Scientist: The target is a dATP/dGTP diphosphohydrolase MazZ domain-containing protein, possibly just one domain of it.

The target sequence is MKQEFYDLAKKIADWHTVTFKDADKAGQLLKLDEEFDEWRAETADPEKQITELADCFIVAAALWFRFEAAIGMFTCKAIVKHCADADGELYDAIQKKMTINFNRSWKKQANGSYHH

The starting binder, a 64-residue minibinder, is MNFSPRERRRRVRRLLRKRVRQARRWKENGGDQEAADAFVDDLFEVFSFDEIVDALRAAAQVLL

Modelled complex:
């Protein structure tokens, strides 16, 4: 797995730790299962499939580095291997989702209100 | 390998569950990346991504 994906997974887990302080491993495992269901429901559009796999990667990254679950590591590596011919597109999809997540957290802190 | 779809899914589930147990014994995230990458590469030589996802989901269920 390329270093940029390894570094991205670590950064995602740090964000997850700060953002969802009361999350636990069991909840994250259930979330990953839900994201895989969403990926399987997406059958026809390669771009949407990459977007769903980006969601799976984000969930698995927290399992890997925050919750220290080896299944998170193998999930991230399998997703990146599967998308190897479009790994730039996968990376960009993950970054785009993470930019939205970071901006949402920053907006909350900056004005002190909850806003989506 | 000319296994039935059911036998293929059982085989990849068994392999991945065993590998996840071995990875737990190694608490070093950085020292084992080449071996983990090689294992994943080997899975993709034999199994489809859909079969590998089923195995990942099955391994995750053991942790619940």
């Amino acid at each position: 797995m390329k270093q940029e994906f390894y570094d991205l997974a670590k950064k995602i887990a740090d964000w997850h730790t700060v953002t969802f302080k009361d999350a636990d491993k069991a909840g994250q495992l259930l979330k990953l299962d839900e994201e895989f269901d969403e990926w399987r429901a997406e059958t026809a559009d390669p771009e949407k499939q990459i977007t769903e796999l980006a969601d799976c990667f984000i969930v698995a990254a927290a399992l890997w580095f925050r919750f220290e679950a080896a299944i998170g590591m193998f999930t991230c590596k399998a997703i990146v291997k599967h998308c190897a011919d479009a790994d730039g597109e996968l990376y960009d999809a993950i970054q785009k989702k993470m930019t939205i997540n970071f901006n949402r957290s920053w907006k909350k802190q900056a004005n002190g209100s909850y806003h989506h | 390998m000319n296994f039935s779809p059911r036998e293929r899914r059982r085989r990849v589930r068994r392999l991945l569950r065993k590998r996840v147990r071995q990875a737990r014994r190694w608490k070093e995230n950085g020292g084992d990346q080449e071996a983990a990458d090689a294992f994943v590469d080997d899975l993709f030589e034999v199994f489809s991504f859909d079969e590998i996802v089923d195995a990942l989901r099955a391994a995750a269920q053991v942790l619940l």

What is the site like?

Colleague: It is mostly helical. The target offers nonpolar and aromatic side chains such as Phe36, Trp39, Ile71 and Phe74, alongside charged ones such as Asp33, Arg40, Lys77 and Lys81. Every structure and binding outcome here is a computer prediction, with nothing measured.

Scientist: Each design is compared with the parent sequence, the best so far. What does Phe39→Leu do in the binder's second helix?

Colleague: Predicted binding is weaker. Both side chains rest against target Phe74, but leucine is smaller and cannot pair ring with ring, which may explain the loss.

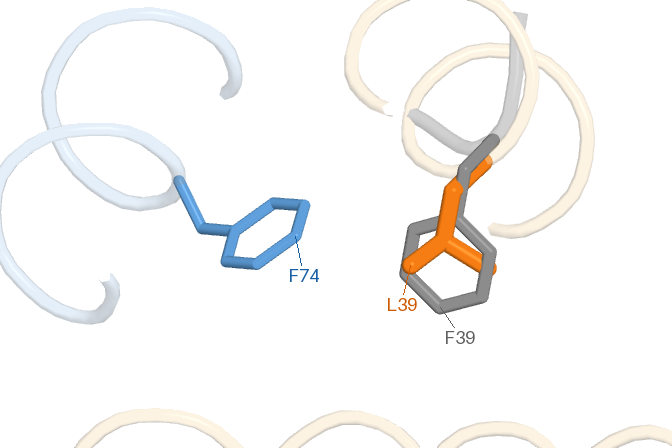
Phe39→Leu beside target Phe74, with the old side chain gray, the new one orange and target residues blue. These views use one predicted model apiece and draw its polar contacts as dashes; the discussion ignores those that don't recur across predictions.

Scientist: And Leu63→Met with Leu64→Arg, at the binder's C-terminus?

Colleague: That design ranks about level with the parent sequence. Methionine keeps target Ile71 but loses Leu29, while arginine keeps Leu29 but loses Ala26 and Leu30. These nonpolar contacts seem to contribute little.

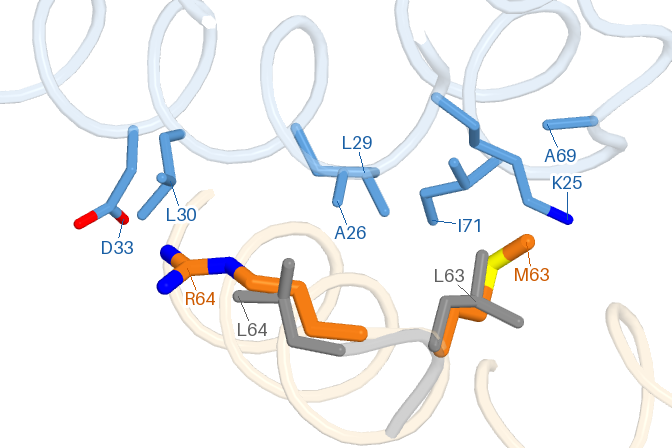
Leu63→Met and Leu64→Arg near target Ala26, Leu29, Leu30 and Ile71.

Scientist: What about Leu56→Ile and Leu63→Asp, both in the third helix?

Colleague: Predicted affinity is essentially unchanged. Isoleucine still meets target Ile71 and Thr75, though no longer Phe74. Aspartate leaves target Leu29 and Ile71, and binder Leu16 picks up Ile71. Position 63 again looks tolerant.

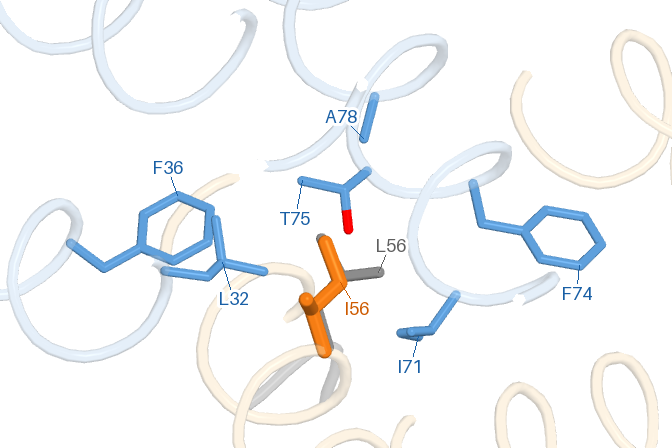
Leu56→Ile among target Phe36, Ile71, Phe74 and Thr75.

Scientist: How does Ala23→Leu in the first helix fare with Val53→Ile in the third?

Colleague: It scores below the parent sequence. The larger side chains keep their target partners, Phe74 for position 23 and Phe36 and Trp39 for position 53. However, binder Leu16, Arg19 and Val20 all lose Phe74. Added bulk may displace the first helix, though neither replacement can be blamed alone.

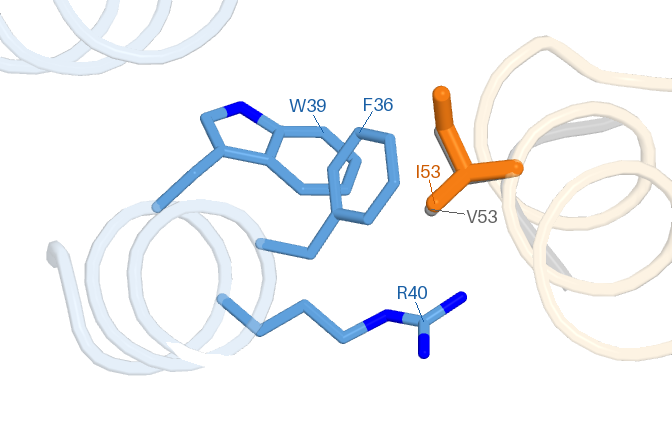
Val53→Ile beside target Phe36, Trp39 and Arg40.

Scientist: And Arg19→Asp, in the first helix?

Colleague: Predicted affinity decreases. Aspartate still touches target Phe74, but a short, negative side chain probably suits that ring less than arginine's long chain. Binder Val20 loses target Phe74 and binder Val40 loses target Lys81. New contacts, from binder Trp26 to target Phe74 and a salt bridge from binder Lys27 to target Glu68, do not compensate.

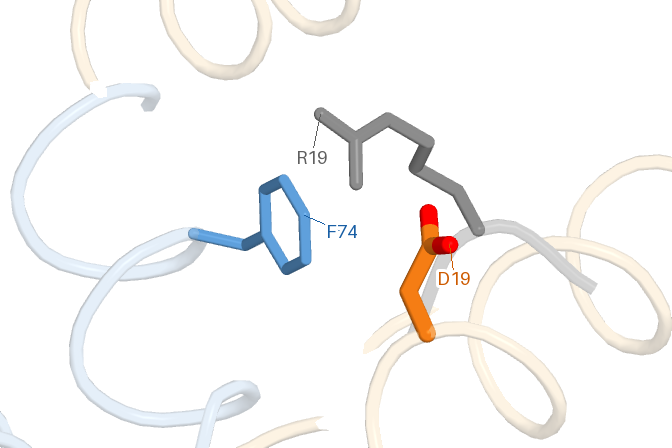
Arg19→Asp next to target Phe74.

Scientist: What happens with Phe49→Val in the third helix and Leu64→Ala at the tail?

Colleague: The design is a poorer predicted binder. Binder Phe49 sits among target Trp39, Leu53, Ala78, Ile79 and His82, whereas valine reaches only Trp39 and His82. Alanine retains just target Leu29. Since the tail tolerates arginine, I suspect the underfilled pocket, but the replacements are not separated.

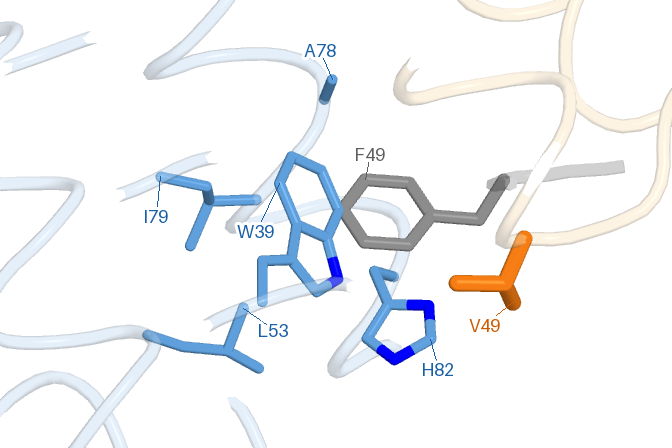
Phe49→Val among target Trp39, Leu53, Ala78, Ile79 and His82.

Scientist: Take Phe44→Trp in the second helix, with Leu56→Ser in the third.

Colleague: Predicted binding is far weaker. Tryptophan keeps target Lys81 but loses Ala78 and His82. Serine only grazes target Ile71, where leucine lies against Ile71, Phe74 and Thr75. An oversized ring, a small polar group on a nonpolar patch, or both could be responsible.

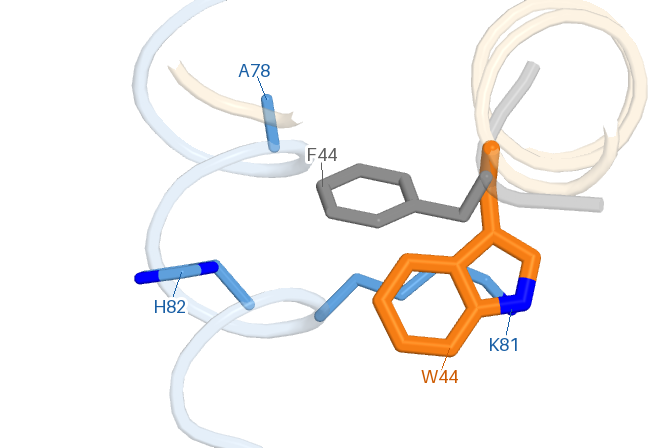
Phe44→Trp near target Ala78, Lys81 and His82.

Scientist: What does Asp37→Gln do in the second helix?

Colleague: It ranks worse. Glutamine preserves the hydrogen bond to the backbone of target Met1, but loses the salt bridge with target Lys77 and the packing against both residues. That suggests the negative charge matters here.

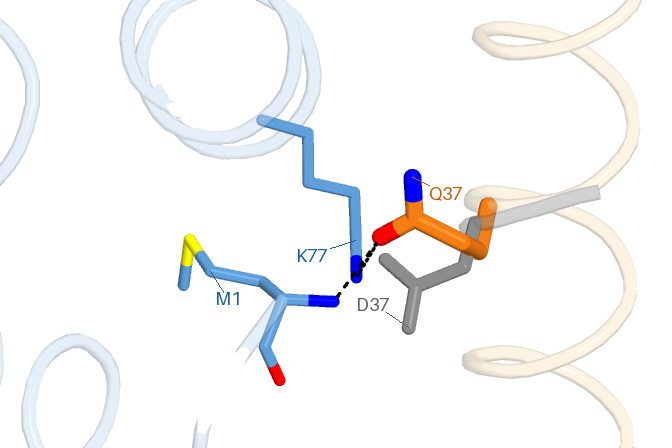
Asp37→Gln with target Met1 and Lys77.

Scientist: And Arg57→Ala, in the third helix?

Colleague: It scores about the same as the parent sequence. Alanine still touches target Phe36, but the salt bridges to target Asp33 and Asp37 go, along with a hydrogen bond to that Asp33's backbone. Binder Asp54 also loses its bridge to target Arg40. Removing arginine's repulsion with Arg40, and a new contact between binder Leu56 and target Phe36, may offset these losses.

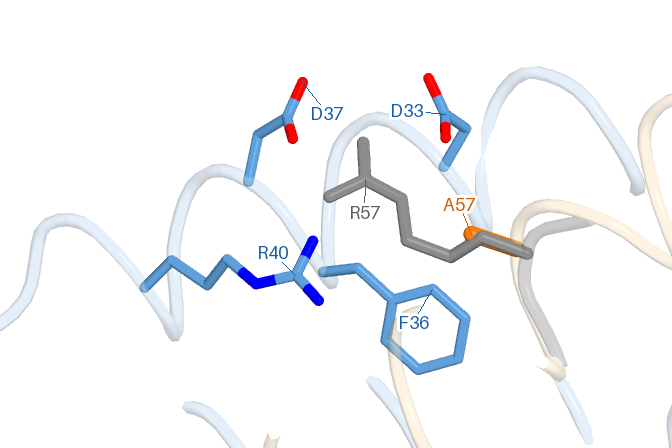
Arg57→Ala near target Asp33, Phe36, Asp37 and Arg40.

Scientist: How about Phe44→Glu with Phe49→Thr, in the second and third helices?

Colleague: Predicted affinity decreases. Glutamate touches only target Lys81, losing Ala78 and His82. Threonine keeps target Trp39 and His82 and hydrogen-bonds to the histidine, but leaves Leu53, Ala78 and Ile79. Small or charged side chains seem poor substitutes for this pair of rings.

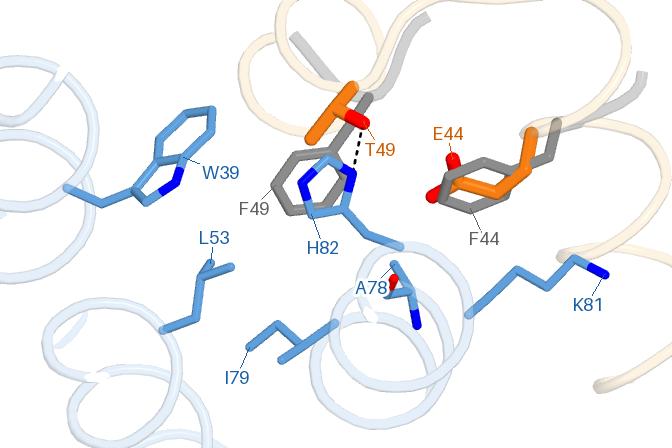
Phe44→Glu and Phe49→Thr around target Trp39, Ala78, Ile79, Lys81 and His82.

Scientist: What about Val40→Pro, within the second helix?

Colleague: The design scores below the parent sequence. Valine lies against target Phe74, Lys77 and Lys81, while proline has no lasting partner. Binder Gln33 also loses its hydrogen bond to target Lys77, and binder Asp37 packs less. Proline lacks the backbone hydrogen a helix needs, so distortion is plausible.

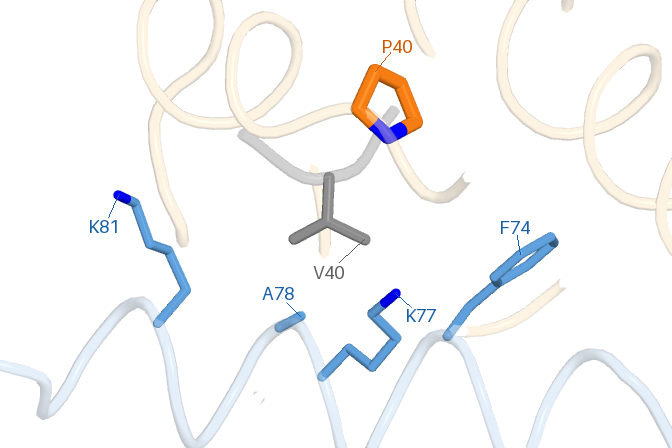
Val40→Pro near target Phe74, Lys77, Ala78 and Lys81.

Scientist: And Trp26→Tyr, in the first helix?

Colleague: Predicted binding is stronger, so this becomes the parent sequence. Neither ring contacts the target consistently, although binder Ala36 now meets target Phe74. The contacts do not really explain the gain.

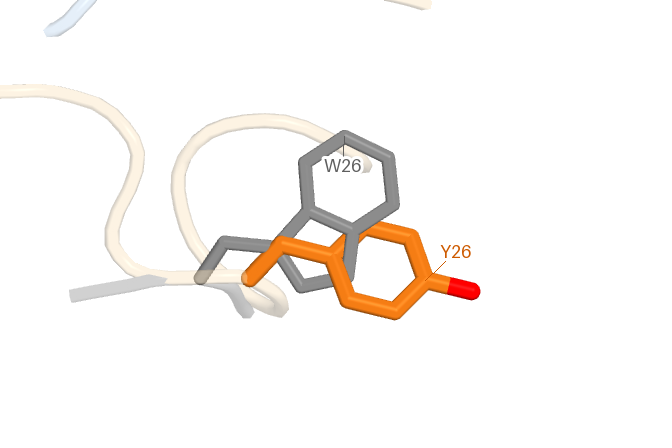
Trp26→Tyr, with no target residue close enough to be drawn.

Scientist: With Tyr26 in place, what do Ala36→Asp in the second helix and Ala60→Ile in the third do?

Colleague: That design ranks far worse. Aspartate keeps target Met73 and Lys77 but loses Phe74. Isoleucine presses against target Leu29, Leu32, Asp33, Phe36 and Ile71, where alanine only brushes Leu29 and Ile71. Meanwhile, binder Leu56 trades target Ile71 and Phe74 for Phe36. Crowding or a partly buried charge could be the cause; either way, extra contacts need not mean a better fit.

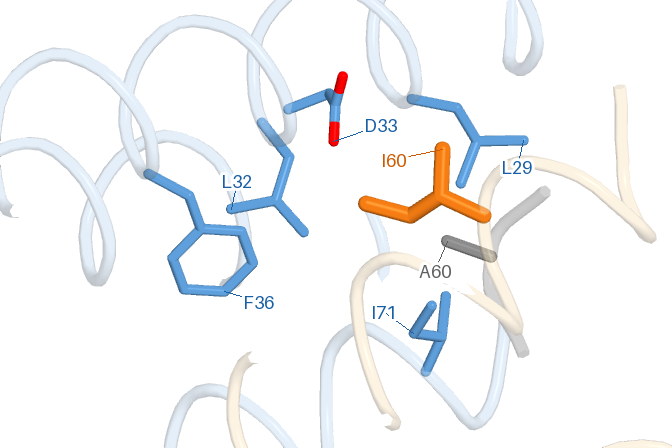
Ala60→Ile among target Leu29, Leu32, Asp33, Phe36 and Ile71.

Scientist: What about Arg57→Gly with Ala59→Arg, both in the third helix?

Colleague: It is a poorer predicted binder. Glycine gives up the salt bridges and target Phe36, barely reaching Asp33. Arginine at 59 loses alanine's faint contact with target Ile71 and finds no regular partner. Since alanine is tolerated at 57, I suspect glycine's flexibility or the new charge at 59 more than the lost bridges.

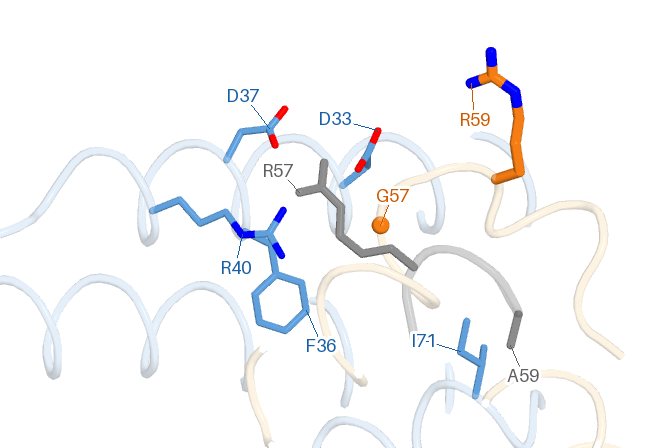
Arg57→Gly and Ala59→Arg near target Asp33, Phe36, Asp37, Arg40 and Ile71.

Scientist: And Arg19→Leu in the first helix, with Ala59→Phe in the third?

Colleague: Predicted affinity increases, and both replacements enter the parent sequence. Leucine keeps target Phe74, while phenylalanine goes beyond alanine's light touch to lie against target Ile71 and Phe74. Binder Gln22 gains Phe74 as binder Leu16, Val20 and Ala36 lose it, and binder Tyr26 reaches target Met73. Nonpolar cover around Phe74 plausibly helps, though the credit cannot be divided.

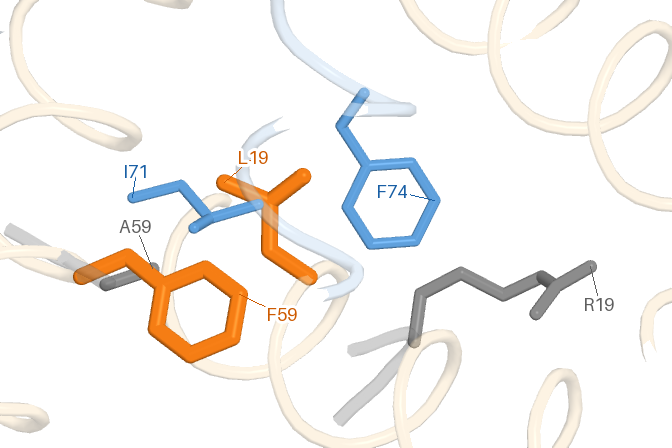
Arg19→Leu and Ala59→Phe beside target Ile71 and Phe74.

Scientist: What does Phe49→Tyr do in the third helix?

Colleague: Predicted binding is much the same, and the parent sequence keeps phenylalanine. Tyrosine meets the same target residues, Trp39, Leu53, Ala78, Ile79 and His82. The ring appears to be what counts, with no evident benefit from the hydroxyl.

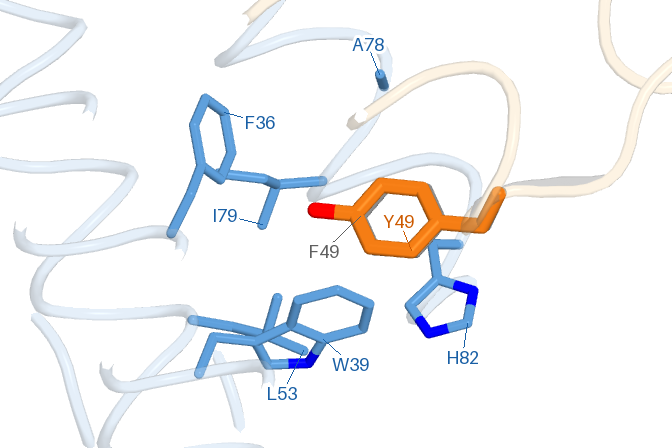
Phe49→Tyr among target Trp39, Leu53, Ala78, Ile79 and His82.

Scientist: Which design is best overall?

Colleague: The one carrying Arg19→Leu, Trp26→Tyr and Ala59→Phe. It ranks far better than the start, and its interface is predicted with confidence. In this complex, binder Tyr26 also hydrogen-bonds to target Trp64.

Its sequence is MNFSPRERRRRVRRLLRKLVRQARRYKENGGDQEAADAFVDDLFEVFSFDEIVDALRAFAQVLL

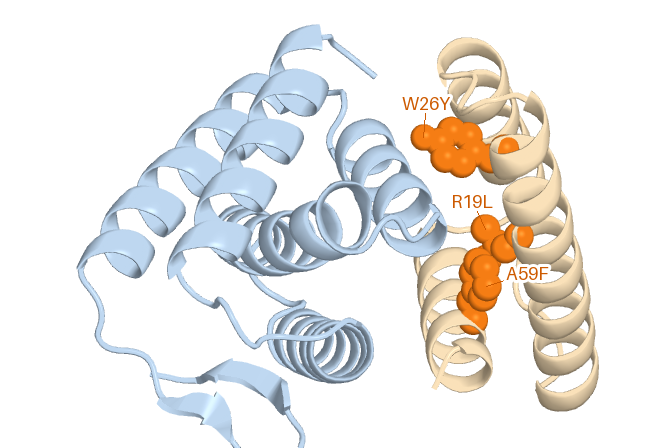
The whole final complex, with the target pale blue, the binder pale orange and side chains that differ from the start as orange spheres.

Scientist: So what does this target want from a binder?

Colleague: The predictions favor nonpolar cover for target Ile71 and Phe74, from binder Phe39 and the pairing of Leu19 with Phe59, with tyrosine at binder position 26. They favor an aromatic ring at binder position 49 for the pocket by target Trp39 and His82, with Phe44 alongside, and leucine or isoleucine at 56. Against target Lys77, they favor binder Val40 and a negative charge at binder position 37. Binder positions 57, 63 and 64 look more forgiving.

They disfavor leucine at binder position 39, aspartate at 19 and proline at 40. From paired replacements, and so less certainly, they also argue against extra bulk at 23, 53 or 60, tryptophan or glutamate at 44, small side chains at 49 or 56, glycine at 57, and charge at 36 or 59.